Side-chain swaps in a minibinder against a DUF4402 domain

The binder covers a patch of short strands and adjoining loops on a DUF4402 domain-containing protein from Cytophagales, a surface that mixes hydrophobic side chains, acidic ones and accessible backbone. All structures and outcomes here come from computational prediction, with no experimental check.

Target sequence: MVLFGLKAPAQAQVQVYVEHQANFGSFVVGYGGGSILITEEEERIAEGEVFLMNPGAEVQPVVFGIEATLGALVHLQLGPDVQIKGNNGGEATVRMLYPSFGTSFVSTAAPPARNYISIPTLLIMNGAMKSIPGNYAGSLSITVIEE

Starting binder, 94 residues: MRMRLERRGGLVALELELPRPGRRRARVFLFVYDGEALAYAWDVSEEEREEDVEFVRENEEEIAEALREAAEVDEEEARELVEELAEGILELFR

The predicted pose of the binder on its target:
Amino acid sequence: MVLFGLKAPAQAQVQVYVEHQANFGSFVVGYGGGSILITEEEERIAEGEVFLMNPGAEVQPVVFGIEATLGALVHLQLGPDVQIKGNNGGEATVRMLYPSFGTSFVSTAAPPARNYISIPTLLIMNGAMKSIPGNYAGSLSITVIEE
Amino acid sequence: MRMRLERRGGLVALELELPRPGRRRARVFLFVYDGEALAYAWDVSEEEREEDVEFVRENEEEIAEALREAAEVDEEEARELVEELAEGILELFR
């Protein structure tokens, strides 16, 4: 009797990394509030009582790195909104929006190489809030499923 | 000196681009909400702030007139806003 040890297949586990946190740059918001959307192209779009200042530093949306089997279909589910408080007592919400490819993409990289996914990121502000230097990524999360 | 004013709802933003001999232009900002100063910002080093204050004070009348119209305040209120900007530039903020 010959026993072959079947090597358990290495589970192709999708791995998610936060490559870059969102950085909304410098801005001022009036008491009526407003929002800043950072697009996949790193462009800021302001609405409401928002004045965008030259950032001095990189403006960027949240970026995730995803390890998945080359050629696999990967499904993306964005995590919930994150609430933050501004320096001036204002409240803000950080919200992810689905990127232009929608809810799925085909992996173009074999592990350990990563697929880099820029997620449009929206800052929603309900009152006067001086810009806060730094990144907004702590609680932002996504769920991915490889087919 | 170049001035740009924008209004978005109750927020008025004043941007001043200050000339400097042989140096990069300085940019200073005053944000006014419903006639009161809301915030200040500047794109300058600490060492050059006194020159920027001098430019602001030398041009007080022109800046105040622009603020009077854009922020809908009277002459005294506009002059007070310009002085608040000048003092804001002087205050070291870490």

The binder initially meets target Phe51 with Glu6, Ala13, Phe29 and Phe31, while its Arg8, Gly10 and Tyr33 supply hydrogen bonds. Each design is built from the best design so far and compared with it.

With p.Gly10Arg, the design scores above the start, and the swap is kept. This binder loop residue makes the same backbone hydrogen bond to target Glu49 as before, so the contacts don't explain the gain. A positive charge near the glutamate may help, although no salt bridge appears.

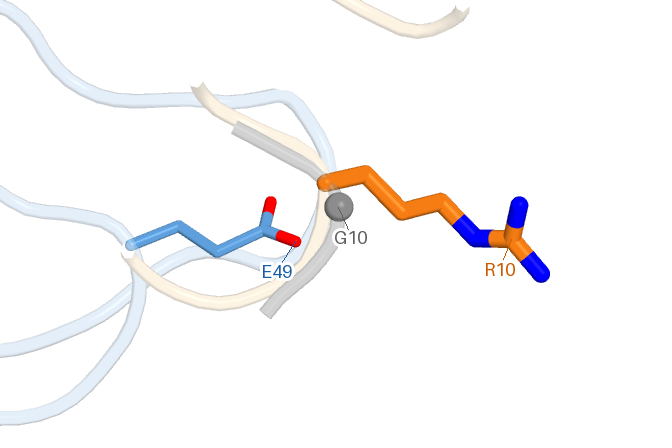
Binder p.Gly10Arg beside target Glu49, with the old residue gray, the new one orange and the target blue. Here and below, any dashes link polar atoms that lie close in one sampled model; some don't hold up in repeat predictions, and the text doesn't count them.

The combination p.Ala13Gly + p.Phe31Tyr + p.Trp42Tyr is predicted to bind more tightly and is carried forward. On the binder's second strand, Gly13 only grazes target Phe51, where alanine rested against it. Binder Tyr31 keeps the phenylalanine's contacts with target Val28, Phe51 and Met53, and position 42 has no lasting contact either way. Binder Arg8 and Leu11 gain contact with Phe51 while Phe29 lets go of the target. No single swap can be credited.

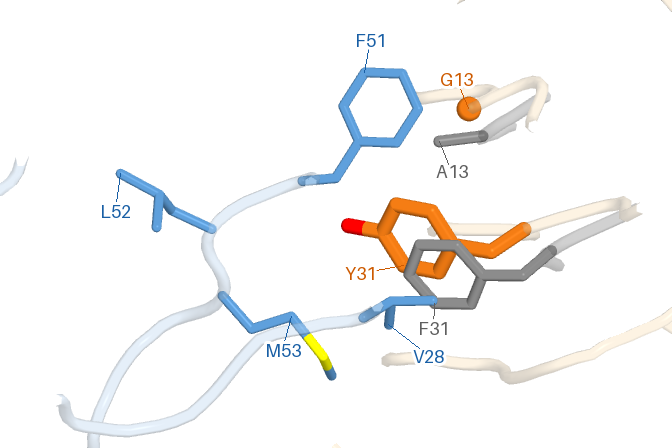
Binder p.Phe31Tyr and p.Ala13Gly with target Val28, Phe51, Leu52 and Met53.

The p.Leu38Tyr design scores below the best design so far and is dropped. On the binder's fourth strand, leucine brushes target Val28 and Val29, whereas tyrosine lies against target Met129 and the pose shifts. Binder Arg10 gains a salt bridge to target Glu49, but binder Arg8 and Tyr31 lose target Phe51, and binder Tyr33 loses its bond to target Gly32. The larger ring probably draws the binder off its seat.

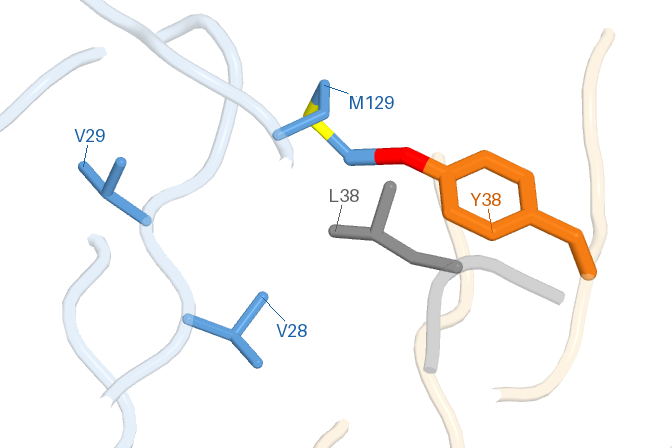
Binder p.Leu38Tyr with target Val28, Val29 and Met129.

Making p.Tyr33Ser leaves the score about level, so tyrosine stays. From the binder's third strand, it covers target Gly30, Tyr31 and Glu49 and hydrogen bonds to Glu49 and the Gly32 backbone. Serine keeps only the contact with target Tyr31. New contacts may compensate: binder Leu11 reaches target Gly30, and binder Glu36 hydrogen bonds to target Tyr31.

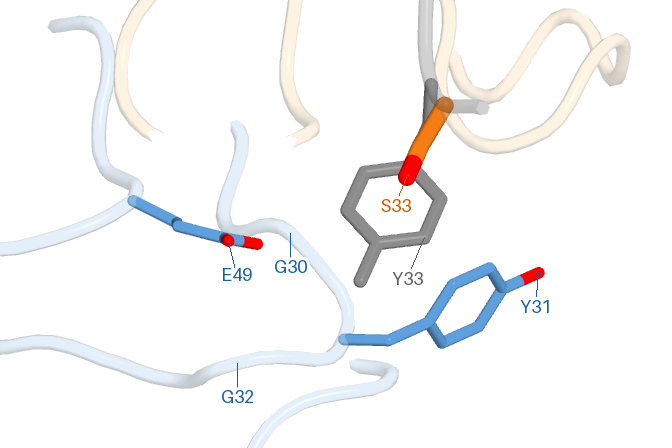
Binder p.Tyr33Ser with target Gly30, Tyr31, Gly32 and Glu49.

For p.Arg8Ser, predicted binding is much weaker, and the swap is discarded. Arginine on the binder's first strand hydrogen bonds to the backbone of target Ala46 and Val50. Serine still touches target Phe51 but bonds only to the target's Gly48 backbone. Arginine's reach and multiple donors probably let it bridge backbone carbonyls that one short hydroxyl cannot.

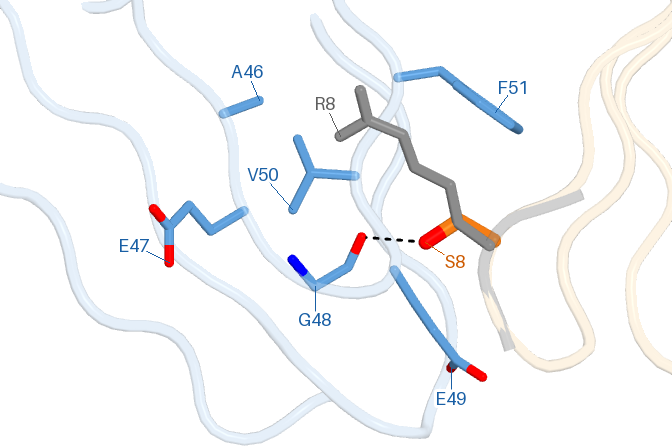
Binder p.Arg8Ser with target residues Ala46 through Phe51.

Likewise, p.Arg10Tyr scores far below the best design so far and is set aside. Arginine's backbone bonds to target Glu49, but the tyrosine variant cannot be placed reliably. Glycine held this position without a charge, so the bulky ring may be a problem beyond the loss of charge.

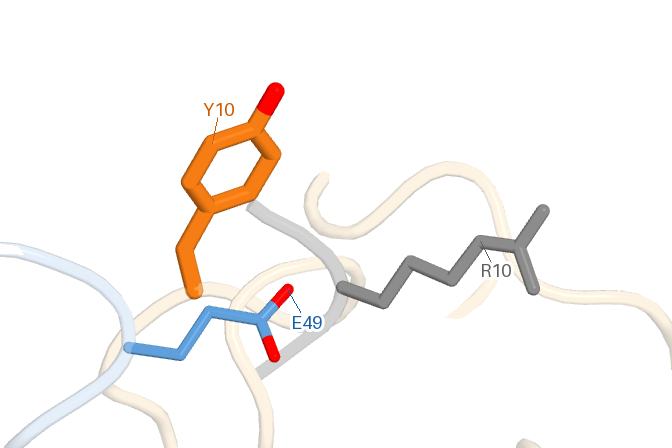
Binder p.Arg10Tyr, laid onto the earlier pose, beside target Glu49.

With p.Phe29Tyr + p.Tyr31Phe + p.Tyr40Lys + p.Glu61Asp, the design is predicted to bind more tightly, and all four swaps are kept. On the binder's third strand, Tyr29 regains target Phe51 and Met53 and adds a hydrogen bond to the target's Asn54 backbone. Binder position 31 returns to phenylalanine with the same partners, while positions 40 and 61 make no stable contact.

The binder's first strand adjusts too. Arg4 now meets target Phe51 and bonds to the Leu52 backbone, while Arg8 trades target Val50 and Phe51 for packing against Ala46. Binder Leu11 also leaves Phe51. Tyr29, pairing a hydrophobic ring with a hydroxyl, is a plausible contributor, but its effect is not isolated.

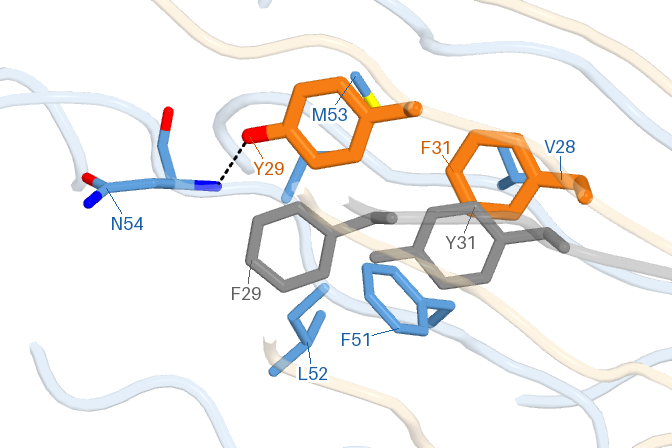
Binder p.Tyr31Phe and p.Phe29Tyr with target Val28 and Phe51 through Asn54.

The score hardly moves with p.Arg27Phe, which is not adopted. Both side chains lie against target Asn54 from the binder's third strand, suggesting that this contact needs no charge. Binder Arg8 loses its packing against target Ala46, and Tyr33 its bond to target Gly32, at no evident net cost.

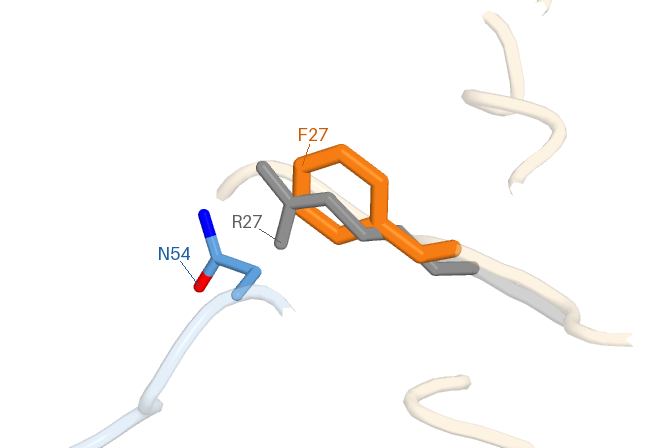
Binder p.Arg27Phe beside target Asn54.

Reversing a charge with p.Glu54Arg gives about the same predicted binding, so glutamate stays. Neither residue keeps contact with the target from this spot on the binder's first helix, which probably explains the indifference.

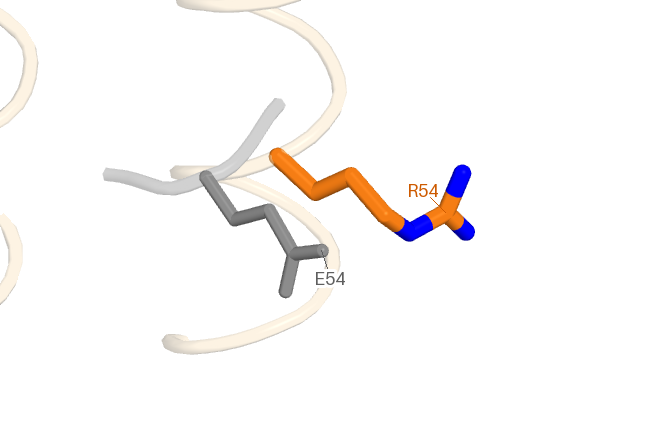
Binder p.Glu54Arg, with no target residue near enough to draw.

The design p.Arg4Ser + p.Leu11Thr + p.Glu15Phe + p.Phe31Tyr scores far lower and is dropped. It has no dependable pose to inspect. The swaps shorten binder Arg4, which held target Phe51 and Leu52, and Leu11, which spanned target Val28 to Gly30, Glu49 and Val50. They also put a ring where binder Glu15 skimmed target Phe51 and Asn54. Binder Tyr31 was tolerated earlier, so the other three are likelier causes.

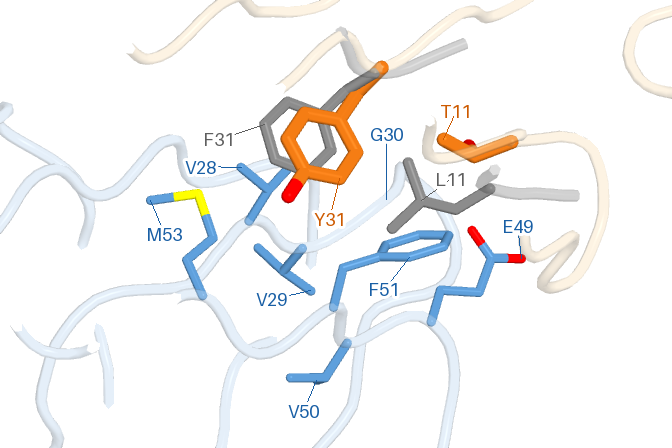
Binder p.Leu11Thr and p.Phe31Tyr with target Val28 through Gly30, Glu49 through Phe51, and Met53.

Predicted binding is also much weaker for p.Gly9His + p.Tyr29Phe + p.Phe31Trp + p.Tyr33Arg, which is not kept. Its placement is uncertain. Binder Phe29 lacks the hydroxyl to bond with target Asn54, Trp31 may crowd target Val28, Phe51 and Met53, and Arg33 replaces a ring lying over the target's loop. Binder His9 adds bulk near target Glu49. Their shares cannot be separated.

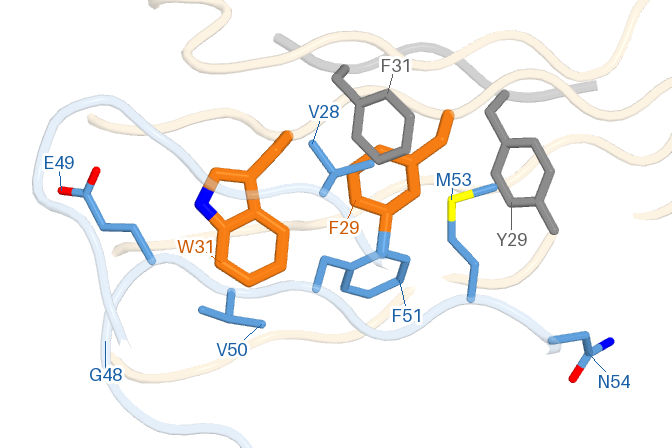
Binder p.Phe31Trp and p.Tyr29Phe with target Val28, Gly48 through Phe51, Met53 and Asn54.

With p.Arg68Ala, the score is essentially unchanged and arginine stays. This position on the binder's first helix has no lasting target contact before or after. As with the other helix swap, binder Arg8 loses its packing against target Ala46 with little apparent effect.

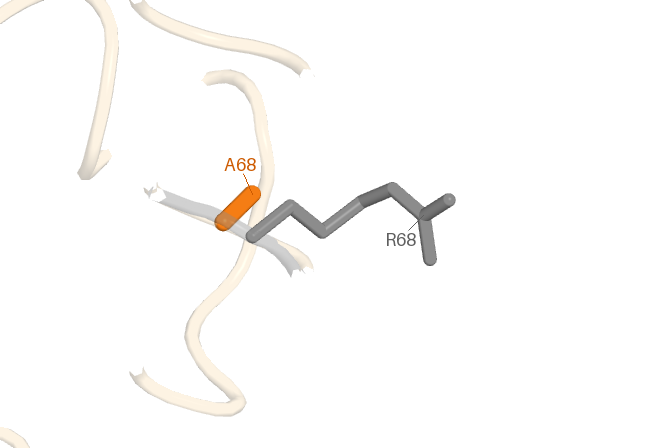
Binder p.Arg68Ala, with no target residue in drawing range.

The set p.Glu6Val + p.Arg8Trp + p.Asp43Ser scores far below the best design so far and is discarded. No trustworthy pose emerges. Binder Glu6 had rested on target Phe51, while Asp43 had no stable partner. Losing binder Arg8, by now bonded to the backbone of target Ala46 and Gly48, is the likeliest cause given the serine result.

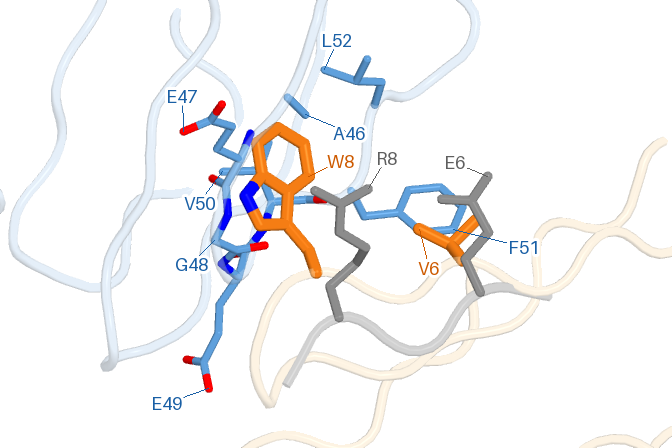
Binder p.Arg8Trp and p.Glu6Val, laid onto the earlier pose, with target Ala46 through Leu52.

The design p.Arg8Met + p.Arg10Gln + p.Phe31Leu + p.Asp43His is predicted to bind much more weakly and is dropped. Binder Met8 still touches target Glu49 but makes neither backbone bond, suggesting that length alone is insufficient. Binder Gln10 keeps its backbone bond to Glu49, and His43 makes no stable contact. Binder Leu31 loses target Met53, and Leu11 loses target Val28, so thinner packing may add to the cost.

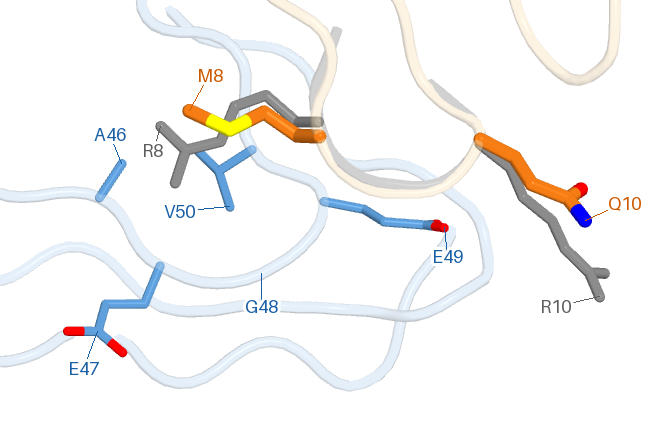
Binder p.Arg8Met and p.Arg10Gln with target Ala46 through Val50.

For p.Arg8Glu + p.Phe31Gln + p.Tyr33Ala, the score falls steeply, and the swaps are not kept. The pose is unreliable, so reasons are tentative. Binder Glu8 would bring negative charge toward target carbonyls and Glu49, Gln31 would put a polar group on the hydrophobic patch, and Ala33 would leave the target's loop less covered.

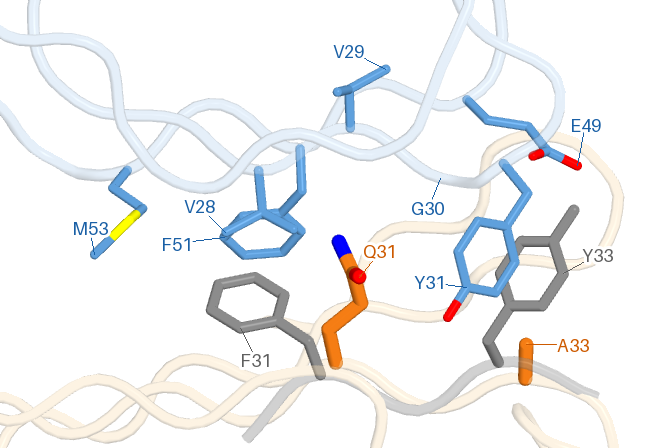
Binder p.Phe31Gln and p.Tyr33Ala, laid onto the earlier pose, with target Val28 through Tyr31, Glu49, Phe51 and Met53.

With p.Arg8Asn + p.Gly9Asp + p.Leu11Gln + p.Tyr33His, predicted binding is far weaker, and the design is set aside. Again the binder cannot be positioned with confidence. Its Asn8 probably lacks arginine's reach, Asp9 adds an acid near target Glu49, and Gln11 is polar where leucine met the target's valines. Binder His33 is a weaker suspect, since serine was tolerated there.

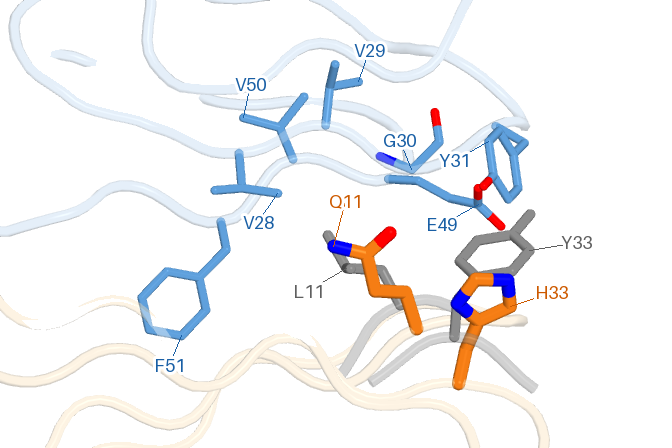
Binder p.Leu11Gln and p.Tyr33His, laid onto the earlier pose, with target Val28 through Tyr31 and Glu49 through Phe51.

The best design overall carries p.Gly10Arg + p.Ala13Gly + p.Phe29Tyr + p.Tyr40Lys + p.Trp42Tyr + p.Glu61Asp. It scores far above the start, and its interface is predicted with confidence.

Final binder: MRMRLERRGRLVGLELELPRPGRRRARVYLFVYDGEALAKAYDVSEEEREEDVEFVRENEDEIAEALREAAEVDEEEARELVEELAEGILELFR

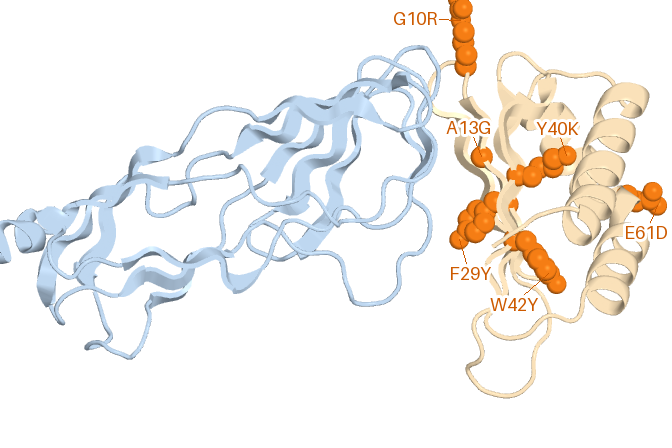
The whole final complex, target pale blue and binder pale orange, with side chains that differ from the start as orange spheres.

Against this target, the predictions favor arginine at binder position 8, donating hydrogen bonds to the backbone around target Ala46 and Gly48, and another at position 10 beside target Glu49. They also favor tyrosine at binder position 29 and phenylalanine or tyrosine at 31 over target Phe51 and Met53, supported by binder Arg4 and hydrophobic Leu11, though that evidence comes from combined swaps. Binder positions 27 and 33 tolerate the single swaps tried, as do helix positions 54 and 68. The predictions argue against replacing binder Arg8, placing tyrosine at 10 or 38, and, less certainly, putting small or polar side chains at 11 or 31.